Scientist: The target is a YdhG-like domain-containing protein from Bacteroidota: MPAFKLYGNLVYFAGYKNHVGFYPGAGGIAEFKKELSIYKSAKGSVQFPLDKPLPLTLITKIVQFRVKQNEEKEKKKTLRTCLKGHQYYKTSDCPTCPICEKEHKPTEGFLSLLAAPARRALENKGIKTLQQLAKFTEKEILALHGMGPGSLPKLRTSLTKEKLSFKK

The starting binder is a nanobody: QVQLVESGGGLVQPGRSLRLSCAASGYPFESLLEAWYRQAPGKQRELVASILILDITKYADSVKGRFTISRDNGKNTVYLQMNSLKPEDTAVYYCNVDFTNYWGQGTQVTVSS

A model of the two together, with the target as the first chain:
């Protein structure tokens, strides 16, 4: 089944015994709903009978519409510069720079098991070893900004492996 | 009657090039999609390359960067330029139009040292 891409997914087609399936996506179907009304269709698809000529002019218009949509999405990507001068593209207001996150993510140890907010919470508190972690209660760790309760099982398991536990 | 005639195959050494042609006749309308398929002995026919209206193309991963599909709508002809040929490209090559069940005899491509 040929699927075509241009700045992401564009359209695809499927051959069936008695029809061609055309899959321009829900936006492509909705935009041309009136012109497609004589064909069997679903939210993201339409069927063209093989015993009649394919509506090439209509299909061309739908593909052109999808090309324009994808080009406009590409232009809307926002170039951002982080505090360290890294440039990256984001489509949201999220302040997190992916280049900075990649540079600071640990590859080993108990900190590598944590999601980035929990990892940063421990690092900002100066906790880099399990022996340092053991000096805190679970309540104190949960009180750290960015620390969720889903991280505690991983920390307990890590401590137990080294015959340590949270402070009581 | 729709007829498809593939040509341009042959025996070549690895690393060489071939250009396949497909002439279509008896098809009453401009086509939506042209494609090249290939079938090696003992294997199923596989899609190699396709070209859609507006000249939007797709290739099998095994041929990306080496093969180029193109067409001349004024001559009702589709082409497959095959560069840097490998023994794994040995097969009978078929063209197809609009997912129809019309197939020609194909053209044999053999890549051997």

Where do they meet?

Colleague: These structures and binding outcomes are all computed; none is measured. Numbering runs sequentially along each chain. The target offers a largely hydrophobic site, including Pro2 near its N-terminus, strand residues such as Phe4 and Phe13, loop residue Leu54, and helical Ile59, Thr60 and Val63. All three of the binder's CDR loops touch it.

Scientist: Take Phe29Leu in the binder's CDR1, where the phenylalanine makes no steady target contact. Does the variant match, exceed or fall short of the starting design's binding?

Colleague: It is predicted to fall far short, with no reliable binding pose. The contacts don't explain this, though the ring may support the loop's shape.

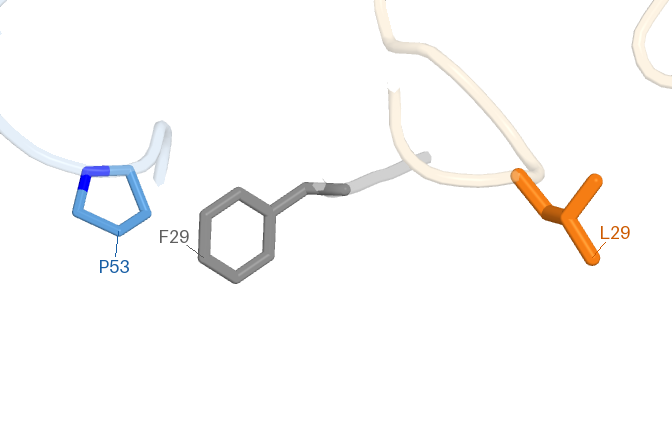
Phe29Leu on the earlier design's pose near target Pro53, with the old side chain gray, the new one orange and target residues blue. Dashes in these pictures mark polar contacts in a single prediction; the discussion ignores those that don't recur across predictions.

Scientist: CDR3's Phe99 rests against target Pro2, Phe13, Gly15 and Val20. Does Phe99Lys weaken the hold?

Colleague: Yes, the predicted hold is weaker, and no convincing pose emerges. A charged, flexible lysine probably cannot replace a ring on this nonpolar patch.

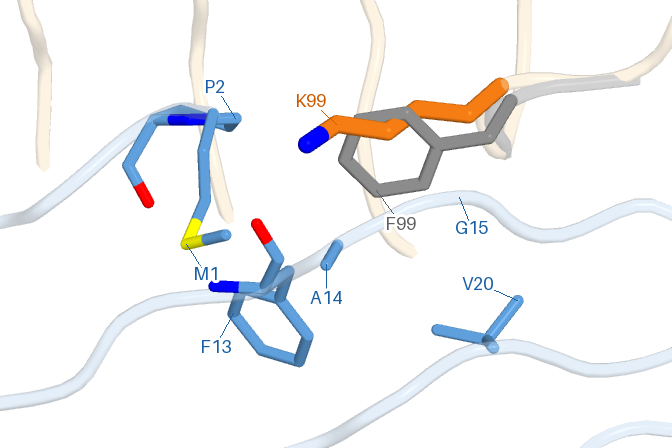
Phe99Lys on the earlier design's pose, with target Pro2, Phe13, Gly15 and Val20.

Scientist: Ser50 in CDR2 only grazes target Pro2 and Phe4. Is Ser50Tyr a gain-of-affinity mutation?

Colleague: No, computed affinity drops, and the pose becomes uncertain. There may be too little room for a ring.

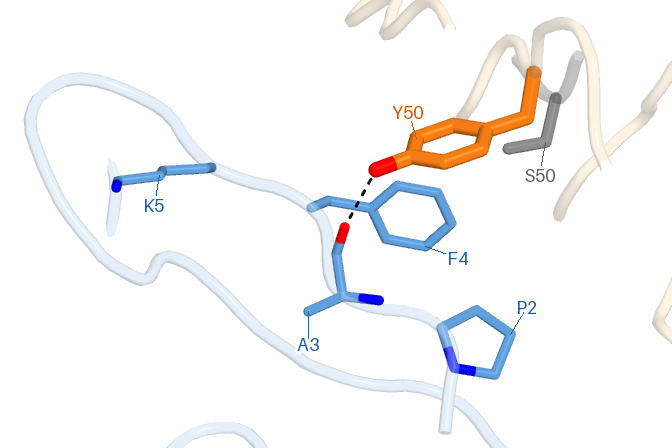
Ser50Tyr beside target Pro2, Ala3, Phe4 and Lys5.

Scientist: CDR2's Leu52 lies against target Phe4 and Phe13. Is Leu52Glu favourable for binding?

Colleague: No, it is predicted to be strongly unfavourable, leaving no dependable pose. Burying a carboxylate against two phenylalanines likely costs water contacts that nothing repays.

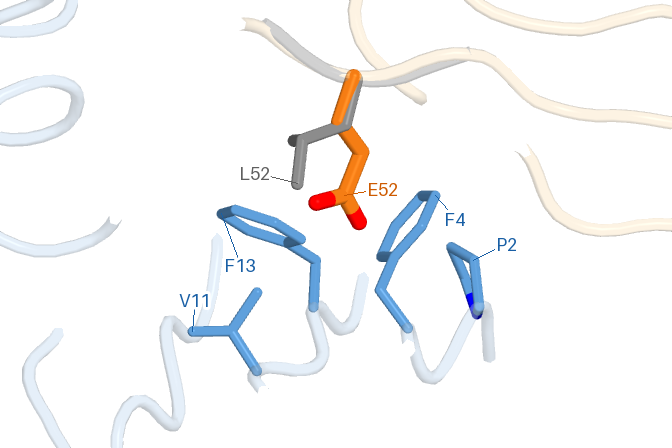
Leu52Glu on the earlier design's pose, with target Phe4, Val11 and Phe13.

Scientist: And Leu52Met, against those same two rings? How does its binding compare?

Colleague: It is predicted to exceed the starting design's, making this variant the current lead. Met52 keeps both phenylalanines and adds target Val11 and Val63. Its longer, unbranched side chain probably reaches further between strand and helix while staying nonpolar.

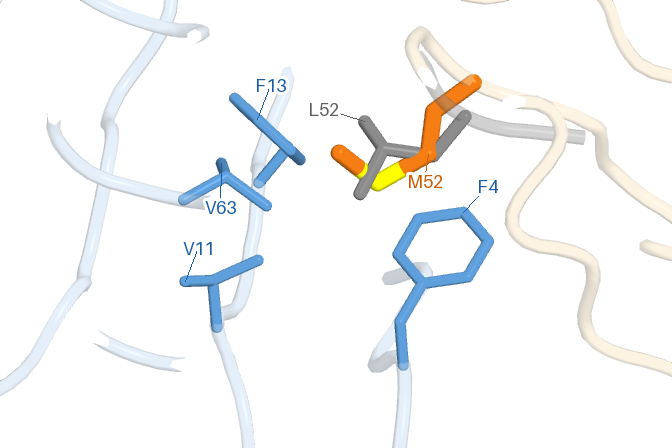
Leu52Met among target Phe4, Val11, Phe13 and Val63.

Scientist: In the current lead, CDR2's Lys58 leans on target Ala3 and Phe4. Does Lys58Ser loosen the grip?

Colleague: No, the modelled grip becomes much firmer, and the mutation is carried forward with Met52. Ser58 still touches Phe4 and hydrogen-bonds to the backbone of Ala3, while the binder's Leu33 picks up target Phe13. A short polar side chain seems to suit this backbone, and may let the surfaces settle closer.

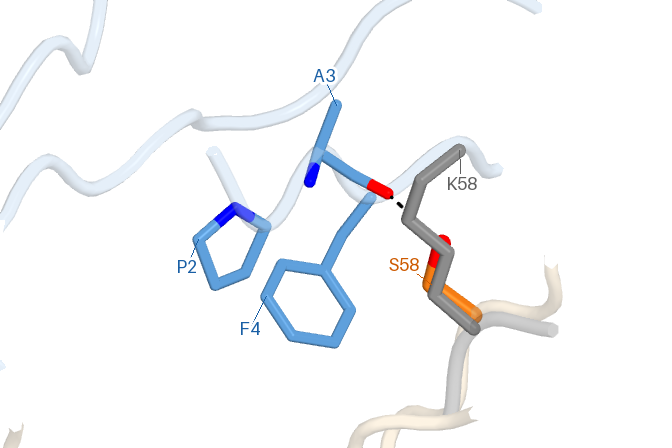
Lys58Ser beside target Pro2, Ala3 and Phe4.

Scientist: Thr100 in CDR3 has no lasting contact with the target. Does Thr100Asn raise affinity?

Colleague: No, predicted affinity is about the same, so the current lead keeps threonine. Asn100 also stays clear of the target, which is presumably why the swap matters little.

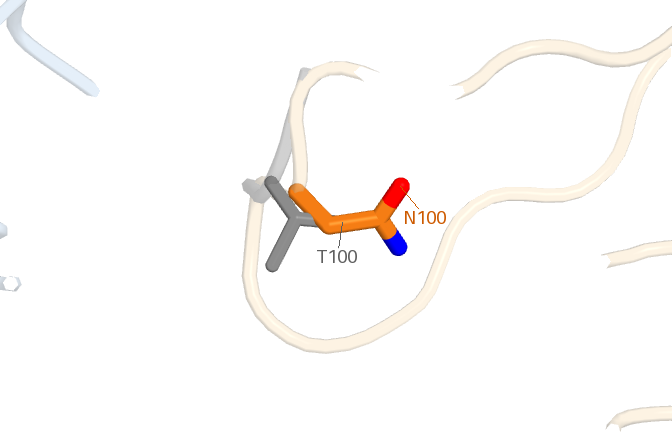
Thr100Asn, with no target residue near enough to draw.

Scientist: Consider Phe29Tyr with Ile56Leu. In the current lead, Phe29 touches target Pro53, and CDR2's Ile56 touches target Phe4 and Leu10. Is the pair favourable?

Colleague: Yes, it is predicted to improve binding, and both mutations join the current lead. Tyr29 stays on Pro53, the binder's Leu56 keeps Phe4 but not Leu10, and its framework Leu47 gains target Met1. These conservative changes may adjust how the binder sits, but neither can be credited alone.

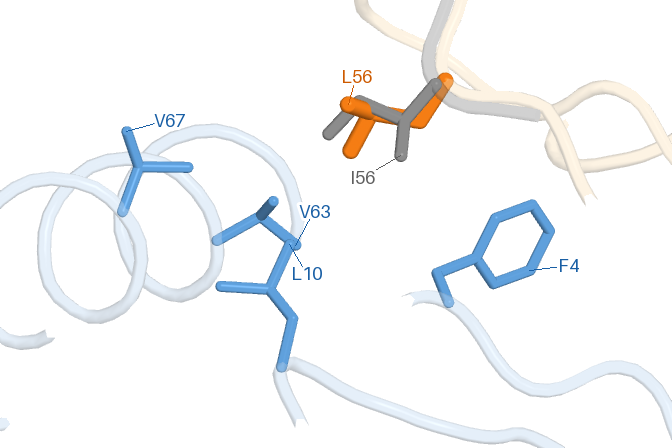
Ile56Leu near target Phe4, Leu10, Val63 and Val67.

Scientist: CDR3's Asp98 sits against target Leu54. Does Asp98Phe retain, exceed or fall short of the current lead's binding?

Colleague: It falls short in the prediction. Phe98 reaches target Pro2, Phe13, Ala14 and Gly15, the binder's Phe99 gains target Leu50 and Leu54, and the binder's Leu54 gains target Gln64. However, the binder's Tyr29, Leu47 and Leu56 lose Pro53, Met1 and Phe4, respectively. The new ring appears to compete for Phe99's patch, unsettling contacts elsewhere.

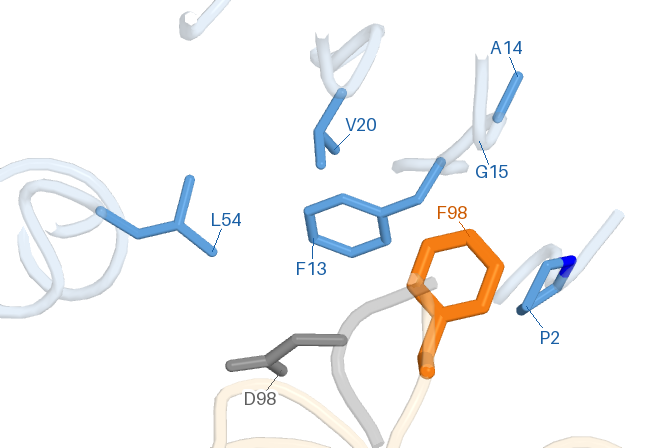
Asp98Phe with target Pro2, Phe13, Ala14, Gly15 and Leu54.

Scientist: Does Asp98Ser, at that same contact with target Leu54, reduce the hold?

Colleague: Yes, the computed hold is reduced. Ser98 makes no steady contact, and the binder's Tyr29 again leaves target Pro53. Since larger and smaller replacements both fare worse, aspartate may help position the loops.

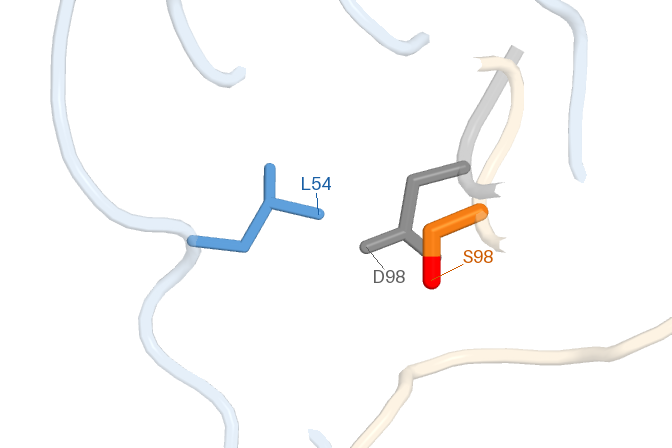
Asp98Ser near target Leu54.

Scientist: In CDR1, Ser31 brushes target Leu56, and Leu33 nestles against target Pro2, Phe4 and Phe13. Do Ser31Thr and Leu33Tyr together gain affinity?

Colleague: No, predicted affinity falls sharply, and the binder adopts a different pose. Thr31 has no steady contact, while Tyr33 meets target Val67 and Glu71, hydrogen-bonding to the latter. Tyrosine may be too large for leucine's place, though the pairing leaves the cause open.

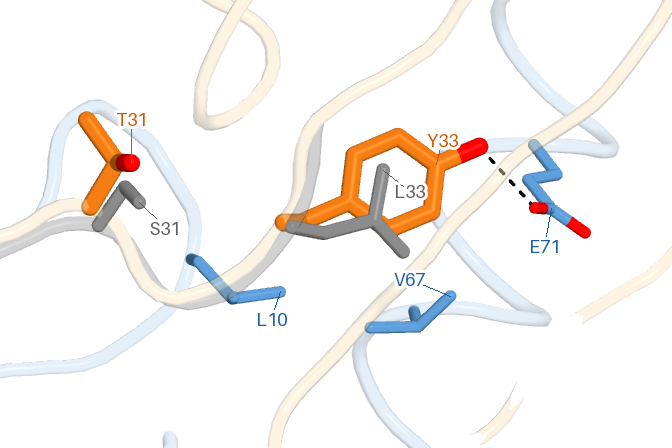
Leu33Tyr and Ser31Thr, with the old binder laid onto the new pose near target Leu10, Val67 and Glu71.

Scientist: In CDR2, Ile53 contacts target Ile59 and Thr60, and Thr57 skims target Phe4. Is Ile53Trp with Thr57Phe a favourable change?

Colleague: No, the pair is modelled as very unfavourable. Trp53 lies along target Thr60, Val63 and Gln64, while Phe57 hardly reaches Ala3 and Phe4. The binder's Leu56 regains target Leu10, but its Tyr29, Leu32 and Leu54 lose target Pro53, Leu54 and Val63, respectively. The added bulk at either position may shift the binder out of register.

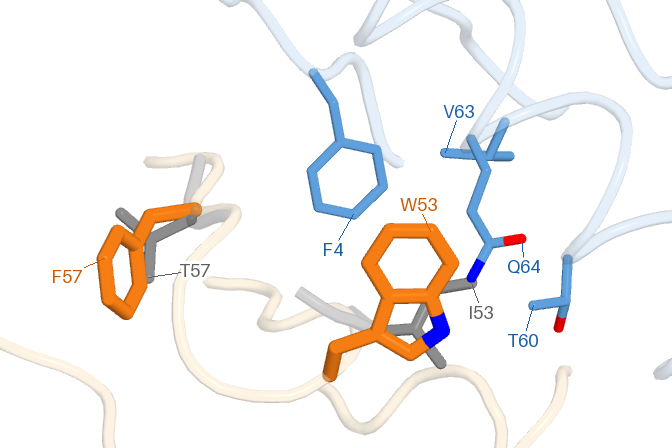
Ile53Trp and Thr57Phe, with the old binder laid onto the new pose near target Phe4, Thr60, Val63 and Gln64.

Scientist: The binder's Met52 spans target Phe4, Val11, Phe13 and Val63, with its Ile53 on target Ile59 and Thr60. How does Met52Ile with Ile53Ser compare with the current lead?

Colleague: Its expected binding falls far short, and no pose is trustworthy. Branched isoleucine may lack methionine's reach, and serine offers the helix little nonpolar surface. Either or both could be responsible.

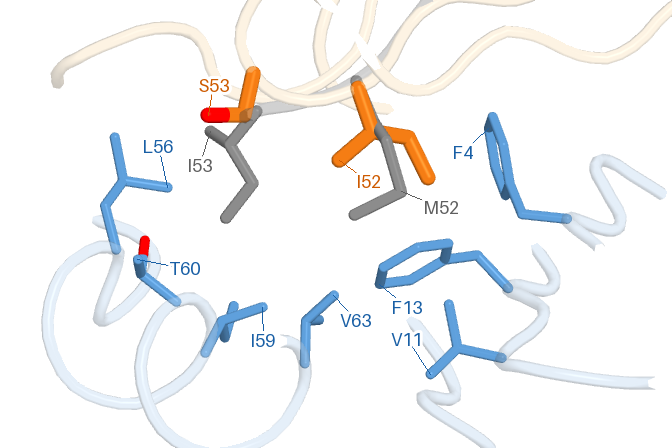
Met52Ile and Ile53Ser on the earlier design's pose, with target Phe4, Phe13, Ile59, Thr60 and Val63.

Scientist: The binder's Ser58 hydrogen-bonds to the backbone of target Ala3 and touches Phe4. Does Ser58Lys weaken the hold?

Colleague: Yes, the predicted hold is far weaker. Lys58 touches Ala3 and Phe4 without the hydrogen bond, and the binder's Leu47 and Ser50 lose target Met1 and Phe4, respectively. This mirrors the earlier swap and supports the inference that serine fits this backbone better.

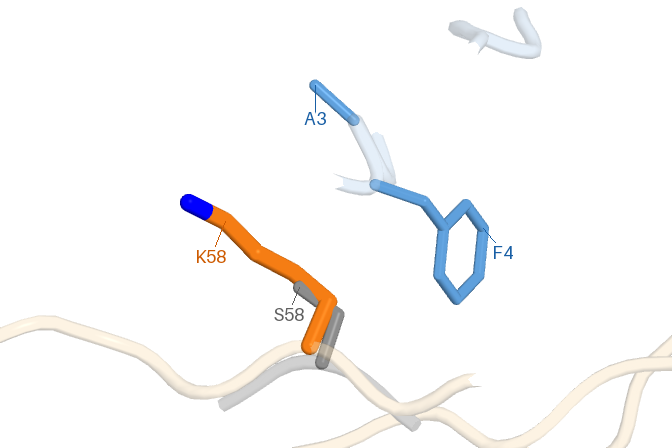
Ser58Lys beside target Ala3 and Phe4.

Scientist: The binder's Tyr29 rests on target Pro53, and its Leu56 on target Phe4. Does Tyr29Asp with Leu56Tyr improve affinity?

Colleague: No, computed affinity is much lower, with no credible pose. Losing the ring at 29 would fit the Phe29Leu result, but Tyr56 might also crowd the interface.

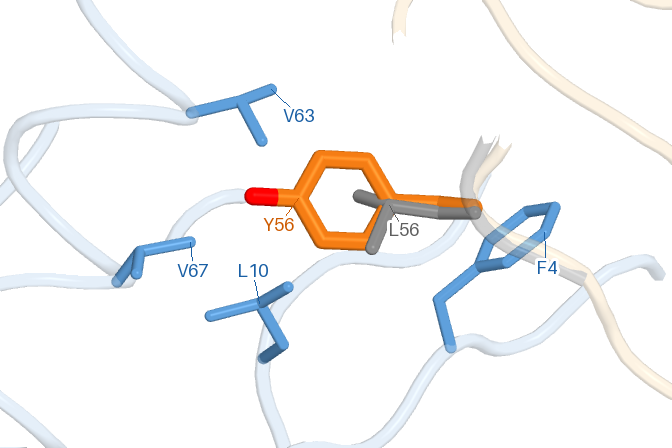
Leu56Tyr on the earlier design's pose, near target Phe4, Leu10, Val63 and Val67.

Scientist: Is Met52Tyr with Thr57Ile favourable? The methionine contacts target Phe4, Val11, Phe13 and Val63, while the threonine just grazes Phe4.

Colleague: No, it is predicted to be highly unfavourable, and the pose is unresolved. A rigid ring may not fit where methionine bends, although Ile57 could contribute.

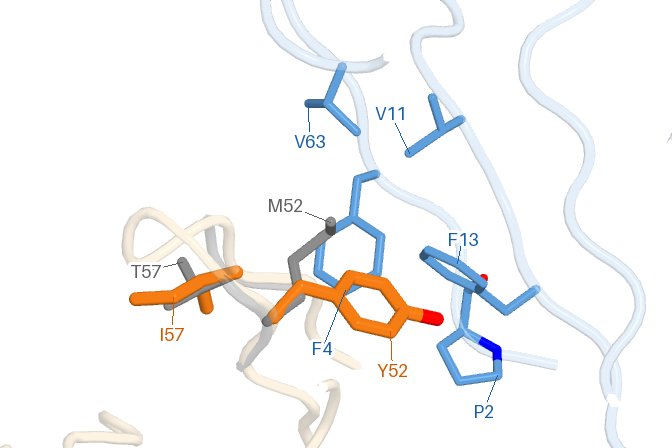
Met52Tyr and Thr57Ile on the earlier design's pose, with target Phe4, Val11, Phe13 and Val63.

Scientist: Which design is best overall?

Colleague: The one carrying Phe29Tyr, Leu52Met, Ile56Leu and Lys58Ser. It is predicted to bind far better than the starting design, with a confidently modelled interface.

Its sequence is: QVQLVESGGGLVQPGRSLRLSCAASGYPYESLLEAWYRQAPGKQRELVASIMILDLTSYADSVKGRFTISRDNGKNTVYLQMNSLKPEDTAVYYCNVDFTNYWGQGTQVTVSS

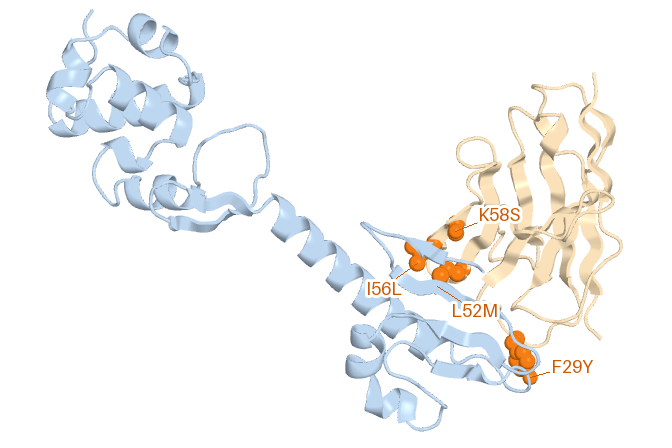
The final complex, with the target pale blue, the binder pale orange and side chains that differ from the start as orange spheres.

Scientist: So what does this target want from a binder?

Colleague: The predictions favor close nonpolar packing around target Pro2, Phe4 and Phe13, extending to the helix. The binder supplies it with flexible methionine at 52, phenylalanine at 99, and aliphatic side chains at 32, 33, 53, 54 and 56, though those five are never varied alone. They also favor serine at 58 for the target's Ala3 backbone, a small residue at 50, an aromatic ring at 29 and aspartate at 98.

They argue against glutamate at 52, lysine at 58 or 99, and rings at 50 or 98. Paired mutations also cast doubt on rings at 33, 52, 53, 56 and 57. Extra bulk can create local contacts while costing the fit across the rest of the site.